Mutating a nanobody against a Leuconostoc GntR-type protein

The surface this nanobody covered was a patch of helices and connecting loops, with hydrophobic side chains set among charged ones. It belonged to an HTH gntR-type domain-containing protein from Leuconostoc. All structures and outcomes here were computed, and none was confirmed by experiment.

Target sequence: MAQIQRNQPLYEQLMWRIKAQVADGVLIKGEKLPSVREMALIEGLNPNTVAKAYKALEVQHVIETVTGKGTFVSANDDQVADQRLIEELREQLGEVVIEAKRAAISAQQLNDWIAEAYGTSTKKPARENA

Starting nanobody: QVQLVESGGGSVQAGGSLRLSCAASGSTDLINTMGWFRQAPGKEREGVAALSIRGDRTYYADSVKGRFTVSLDNAKNTVYLQMNSLKPEDTALYYCAAVFLLRGKVLSPSGYKYWGQGTQVTVSA

This is the structural model for those sequences.
């Protein structure tokens, strides 16, 4: 069923889809991504849109491009960038809580929404003997 | 570009078990999520189970949790669905589907690009 969503540019939508799947472990560290051209074909997007999304992800250290080899989910651990992200997230959450209080949304409601956002996936697929 | 072939369907009495297979061929490096979907007569196609090929995530519809298990054999590019404790309500045409980058929810058919032809599962009382 279709839902009303925020009006985001296509490159941001693709960027968030990739970022979310890295965060969820669907795309793992070091995994090779399709080239810009391949991703554009798969997603039915203009290659310029994909290139813009990949560039944004690269700036955020979510992916990295190795000349002659391709584009990969970043395996690097950048402790300085991680610290700044954590601080920003705490500040943003504080702002959400202020607005939630203004809208009479309880802490329990927010906790329920957080649980939904973390999802219902099950860790580790079962393996089958060859 | 990617071909998916299901097998293992059949008829079984309630309480029984079946194992479905989905073999992927072609450009399999351009898929990363595979799922099982089903469609009973007069109903919409619904997600049953899914997994990430290279990651460590599996997903199950509430109606099948504890009864069905999805698994992967990377050497054969094959995903399995082990269905135990089958019920008449599980009767449906079962489809395998695949995509590289999910669009929306993992158990939503609209998020998948490649589809198999389906294999029939019939569970009699």
């Amino acid at each position: 069923m279709a839902q009303i969503q925020r009006n985001q540019p296509l490159y941001e939508q693709l960027m968030w889809r990739i970022k979310a799947q890295v965060a969820d472990g669907v795309l793992i560290k070091g995994e090779k991504l399709p080239s810009v051209r391949e991703m554009a074909l798969i997603e039915g997007l203009n290659p310029n849109t994909v290139a813009k999304a990949y560039k944004a992800l690269e700036v955020q250290h979510v992916i990295e491009t190795v000349t002659g080899k391709g584009t990969f989910v970043s395996a690097n651990d950048d402790q300085v960038a991680d610290q700044r992200l954590i601080e920003e997230l705490r500040e943003q959450l504080g702002e959400v809580v202020i607005e939630a209080k203004r809208a009479a949304i309880s802490a329990q409601q927010l906790n329920d929404w957080i649980a939904e956002a973390y999802g219902t996936s099950t860790k580790k697929p079962a393996r089958e003997n060859a | 570009q990617v071909q998916l072939v299901e097998s293992g369907g059949g008829s079984v009495q309630a309480g029984g078990s079946l194992r479905l297979s989905c073999a992927a061929s072609g450009s399999t490096d351009l898929i990363n999520t595979m799922g099982w979907f089903r469609q009973a007569p007069g109903k919409e196609r619904e997600g049953v189970a899914a997994l990430s090929i290279r990651g460590d995530r599996t997903y199950y519809a509430d109606s099948v949790k504890g009864r069905f298990t999805v698994s992967l054999d990377n050497a054969k590019n094959t995903v399995y669905l082990q269905m135990n404790s089958l019920k008449p309500e599980d009767t449906a045409l079962y489809y395998c589907a695949a995509v590289f980058l999910l669009r929306g929810k993992v158990l939503s058919p609209s998020g998948y690009k490649y589809w198999g032809q389906g294999t029939q599962v019939t569970v009699s009382a």

Residues were numbered sequentially along each chain, without an antibody scheme. At the start, the binder's CDR3 loop lay against the helices bearing target R17 and M39, while CDR1 touched target V26, P34 and I42. CDR2 met both the loop around target V26 and the target's C-terminal tail, which the framework also touched.

1. The first round combined G to A at position 55 in CDR2 with L to F at position 101 and R to N at position 103 in CDR3. Binder G55 had only grazed the target. L101 had nestled among target R17, I18, Q21, M39 and E43, and R103 had formed a salt bridge with target E43. Applied to the starting design, these mutations were predicted to strongly disfavor binding. No reliable pose emerged. Crowding at 101 or losing the salt bridge could have contributed, but the effects were not separable.

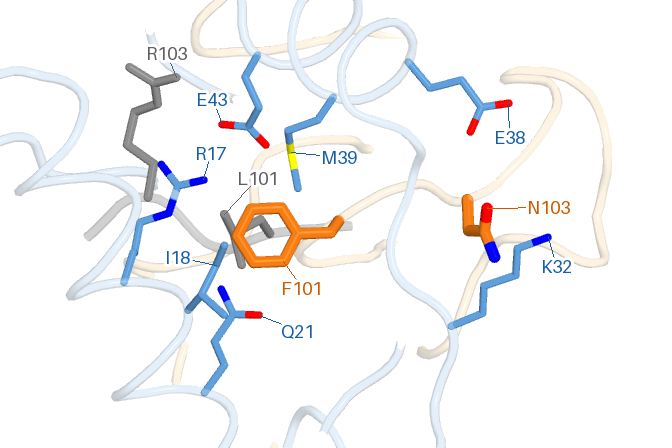
L to F at position 101 and R to N at position 103, with old side chains gray, new ones orange, and target residues including R17, Q21 and E43 blue. Each close-up shows one of several predicted models, with close polar atoms joined by dashes; some don't hold up in repeat predictions, and the text doesn't count them.

2. L to G at position 30 removed a CDR1 side chain that had rested on target P34 and I42. With glycine swapped in, the nanobody ended up a weaker predicted binder. Its placement became uncertain. Glycine probably gave up hydrophobic contact and loosened the loop.

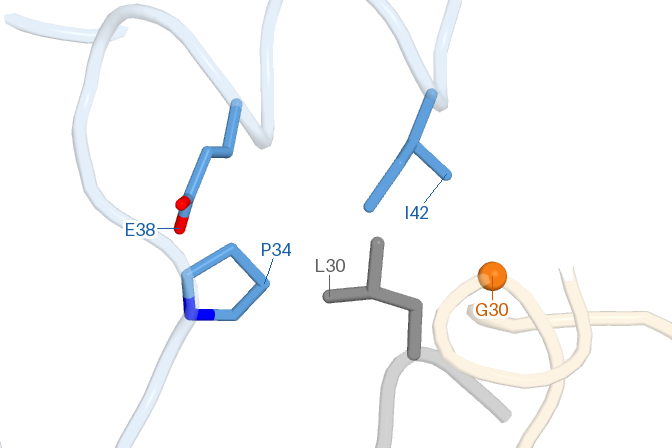
L to G at position 30, beside target P34, E38 and I42.

3. This round made L to M at position 30, L to F at position 51 and L to P at position 101. Binder L30 had covered target P34 and I42, L51 in CDR2 had brushed target P125, and the L101 backbone had hydrogen-bonded to target R17. The result was modelled as a much looser binder than the best design so far. There was no dependable pose to inspect. Proline may have distorted CDR3, though any of the mutations could have been responsible.

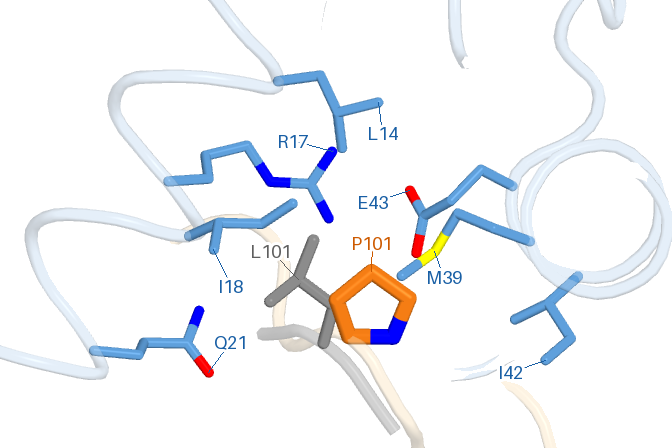
L to P at position 101, overlaid on the earlier pose near target R17, I18 and Q21.

4. N to M at position 32 replaced a CDR1 residue that had hydrogen-bonded to the backbone of target V26. The computed verdict was that it destabilized binding. Methionine touched target L27 but lost that bond, and binder L30 and F100 came away from target P34 and L27, respectively. The longer side chain seemed to displace its neighbors.

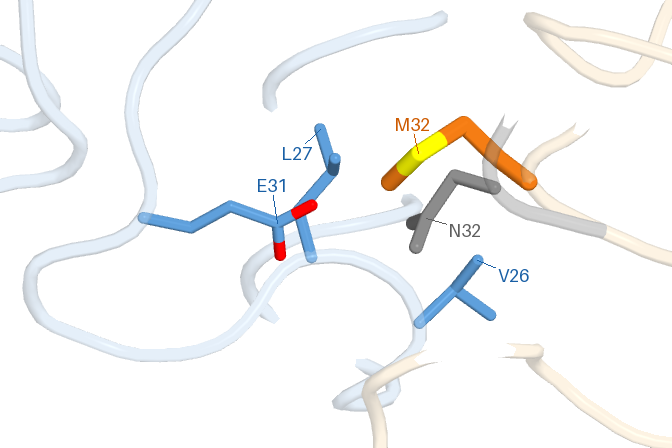
N to M at position 32, with target V26, L27 and E31.

5. CDR3 received L to R at position 101, L to T at position 102 and K to P at position 113. Both leucine backbones had hydrogen-bonded to target R17, and the lysine to the backbone of target I42. Compared with the best design so far, this variant showed a large loss of predicted affinity. It could not be placed with confidence. Putting a positive charge into a largely hydrophobic site beside target R17 was one possible cause.

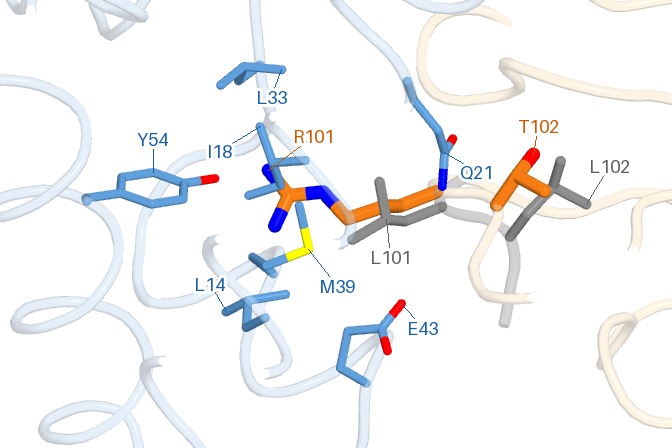
L to R at position 101 and L to T at position 102, overlaid on the earlier pose near target I18, Q21 and M39.

6. CDR2 took R to Y at position 54, D to W at position 56 and R to Y at position 57. Binder R54 had formed a salt bridge with target E31, while D56 and R57 had hydrogen-bonded to the backbones of target K124 and D24. Together, the mutations heavily disfavored modelled binding. The pose was unresolved, but so many aromatic rings may have been a poor match for this polar edge.

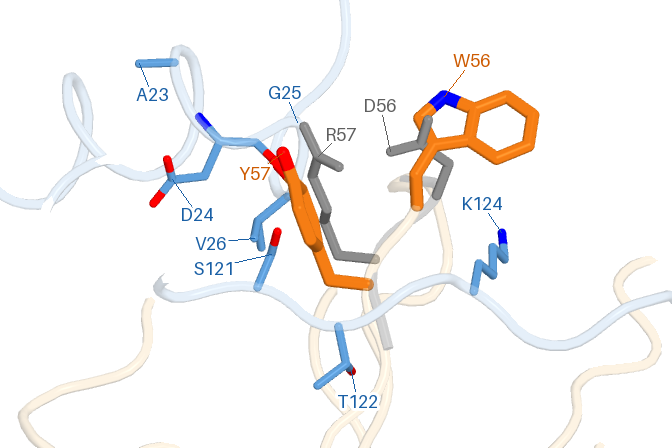
D to W at position 56 and R to Y at position 57, near target D24, S121 and K124.

7. L to V at position 101 shortened the side chain that had reached target I18, Q21 and M39. With this swap alone, the nanobody was expected to be a far weaker binder. No trustworthy pose remained. Valine is hydrophobic too but branches closer to the backbone, suggesting that the site depended on leucine's reach and shape.

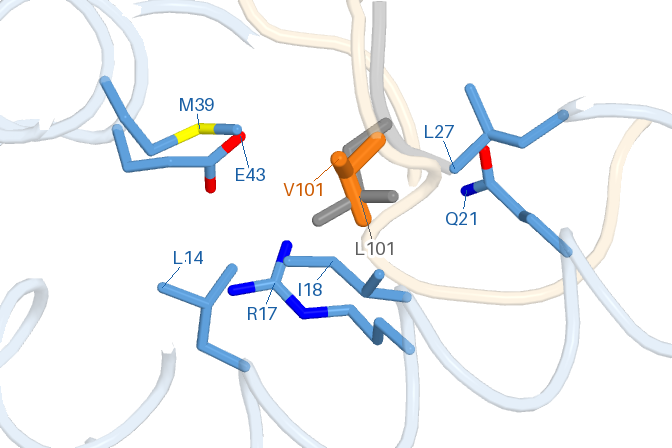
L to V at position 101, among target R17, I18, Q21 and M39.

8. L to P at position 51 changed a CDR2 residue in only glancing contact with target P125. The resulting nanobody was predicted to bind much more loosely than the best design so far. Its position was unclear, and so faint a contact could hardly explain the drop. Proline may have disrupted the strand leading into the loop.

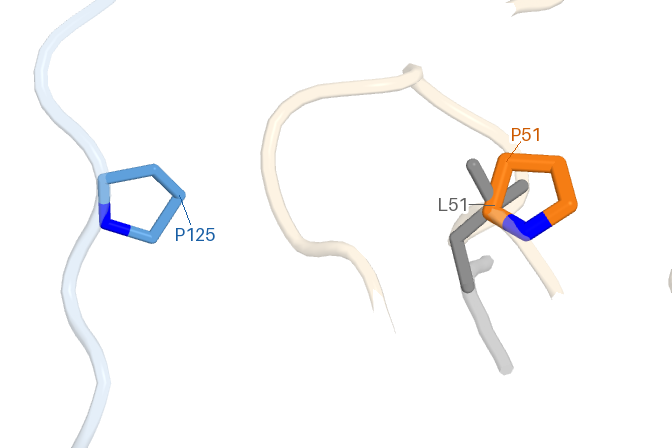
L to P at position 51, with target P125.

9. T to Y at position 33 enlarged a CDR1 residue that had just skimmed target V26. The prediction judged this destabilizing for binding. Tyrosine leaned on V26, but the pose shifted, and binder N32, D56 and T58 lost hydrogen bonds to the target backbone. Making room for the ring apparently cost more than it returned.

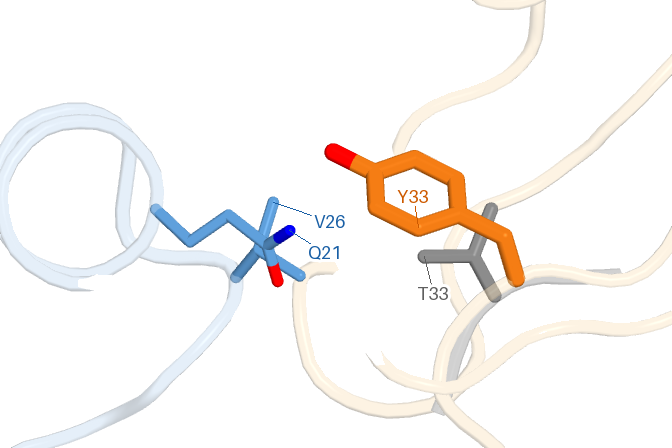
T to Y at position 33, beside target Q21 and V26.

10. T to I at position 58 altered a CDR2 residue that had hydrogen-bonded to T122 and touched P125 in the target's tail. Relative to the best design so far, the variant showed a gain in predicted affinity, and it was carried forward. Isoleucine kept the backbone pairing and lay against target T122 and K124, while the backbone of binder I53 gained a bond to K124. The tail may have settled more snugly along CDR2.

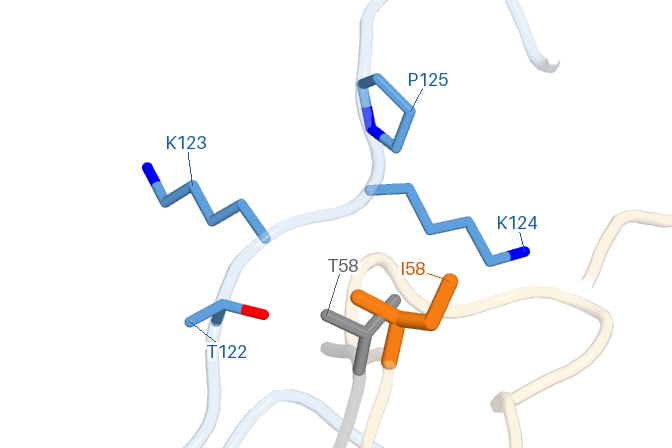
T to I at position 58, alongside target T122, K123, K124 and P125.

11. This round combined I to T at position 58, F to H at position 100 and L to F at position 101. Binder I58 had held the tail, F100 had covered target L27, L33, P34, M39 and I42, and L101 had sat against target I18 and Q21. Applied to the best design so far, the set sharply disfavored computed binding. No convincing pose was found. Besides the reversal at 58, polar histidine on a hydrophobic patch and extra bulk at 101 were plausible costs.

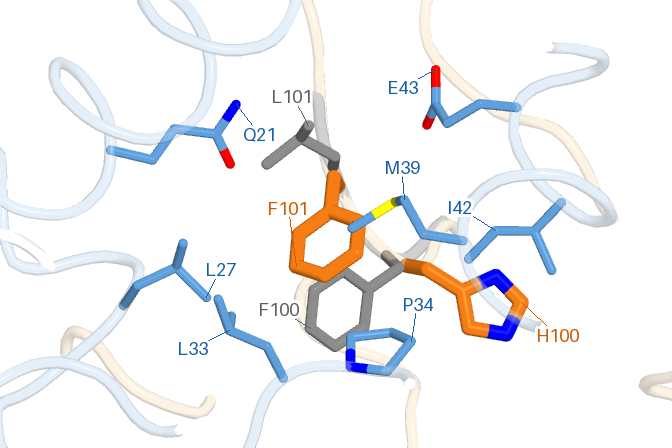
F to H at position 100 and L to F at position 101, overlaid on the earlier pose near target L27, L33, P34 and M39.

12. Next came D to T at position 56, I to R at position 58 and L to F at position 102. Binder D56 and I58 had paired with the tail's backbone, and the L102 backbone had bonded to target R17 and Q21. With these swapped in, the nanobody ended up a stronger predicted binder and became the best design so far. The pose shifted: T56 and R58 had no lasting target contact, and CDR2 lost its bonds to target K124. F102 lay against target Q21 and V26, keeping the bond to Q21. Its ring may have helped, but no mutation was tested alone.

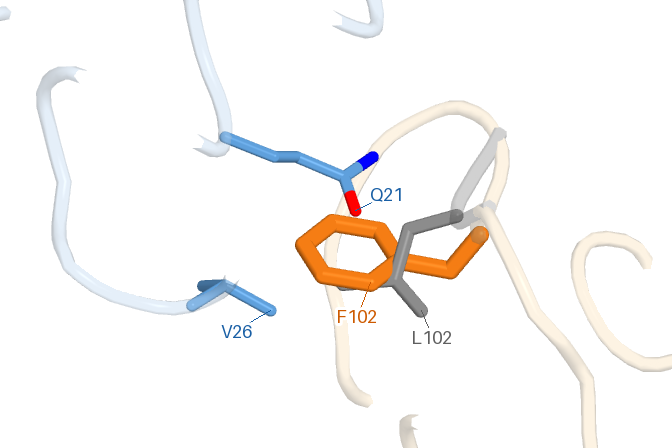
L to F at position 102, with target Q21 and V26.

13. N to Y at position 32 replaced the small amide that had bonded to the backbone of target V26. The resulting binder was modelled as far looser than the best design so far. Tyrosine kept that bond and added others to target I28 and E31, yet binder L30 lost target P34 and F100 lost target L27. Methionine had caused the same losses, pointing to excess size.

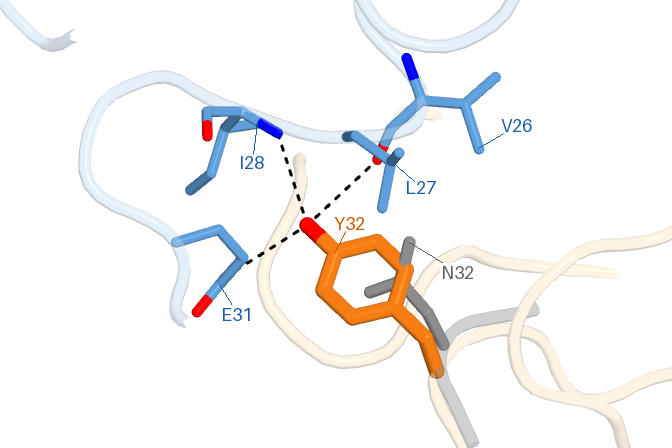
N to Y at position 32, near target V26, L27, I28 and E31.

14. L to F at position 101, now on its own, enlarged the residue lying against target R17, I18 and Q21. The computed verdict was strongly destabilizing for binding. The ring also reached target L14, M39 and E43, and CDR2 gained hydrogen bonds, but binder F102 lost its hold on target Q21 and L30 left target P34. The ring probably fitted only at its neighbors' expense.

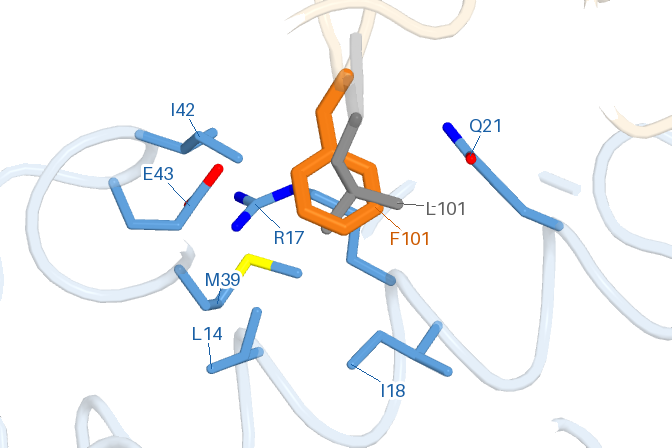
L to F at position 101, among target L14, R17, I18, Q21 and M39.

15. S to T at position 52 added a methyl group to a CDR2 residue resting on target V26. Compared with the best design so far, the variant showed essentially no change in predicted affinity, and serine stayed. Threonine made the same contact, so the methyl seemed to add little.

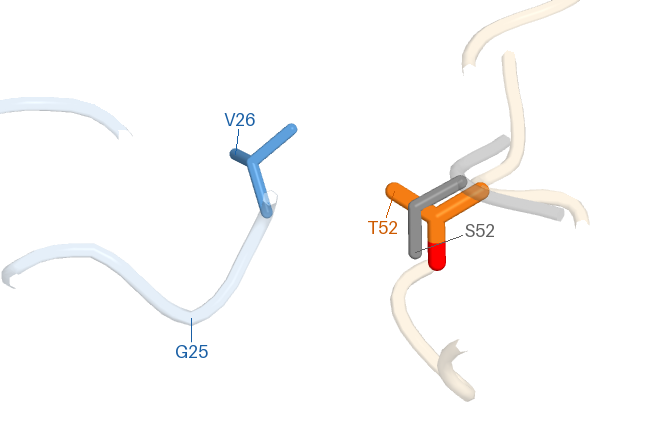
S to T at position 52, beside target G25 and V26.

The best design overall came from round 12 and was predicted to bind far better than the start, with moderate confidence in its interface. It differed by D to T at position 56, T to R at position 58 and L to F at position 102.

Final nanobody: QVQLVESGGGSVQAGGSLRLSCAASGSTDLINTMGWFRQAPGKEREGVAALSIRGTRRYYADSVKGRFTVSLDNAKNTVYLQMNSLKPEDTALYYCAAVFLFRGKVLSPSGYKYWGQGTQVTVSA

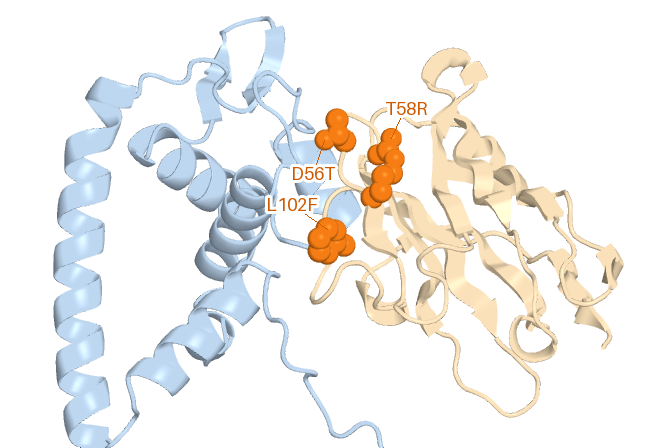
The final complex, with the target pale blue, the binder pale orange and the side chains changed from the start as orange spheres.

The predictions favored a binder built around hydrophobic CDR3 residues: F100 over target L27, L33, P34 and M39, and L101 against target R17, I18 and Q21. Leucine at 101 clearly beat both a smaller and a larger side chain. F102 reached target V26, though its own contribution remained untested. In CDR1, they favored leucine at 30 to cover target P34 and I42, and compact, polar asparagine at 32 to bond with the backbone of target V26.

Around the rim, binder R54, R57 and R103 lay by target E31, D24 and E43, but were only ever mutated in combination. CDR2's pairing with the target's tail appeared dispensable. The predictions argued against bulk at binder positions 32, 33 and 101, glycine at 30 and proline at 51. On this surface, new contacts from a larger side chain often failed to make up for the ones it displaced.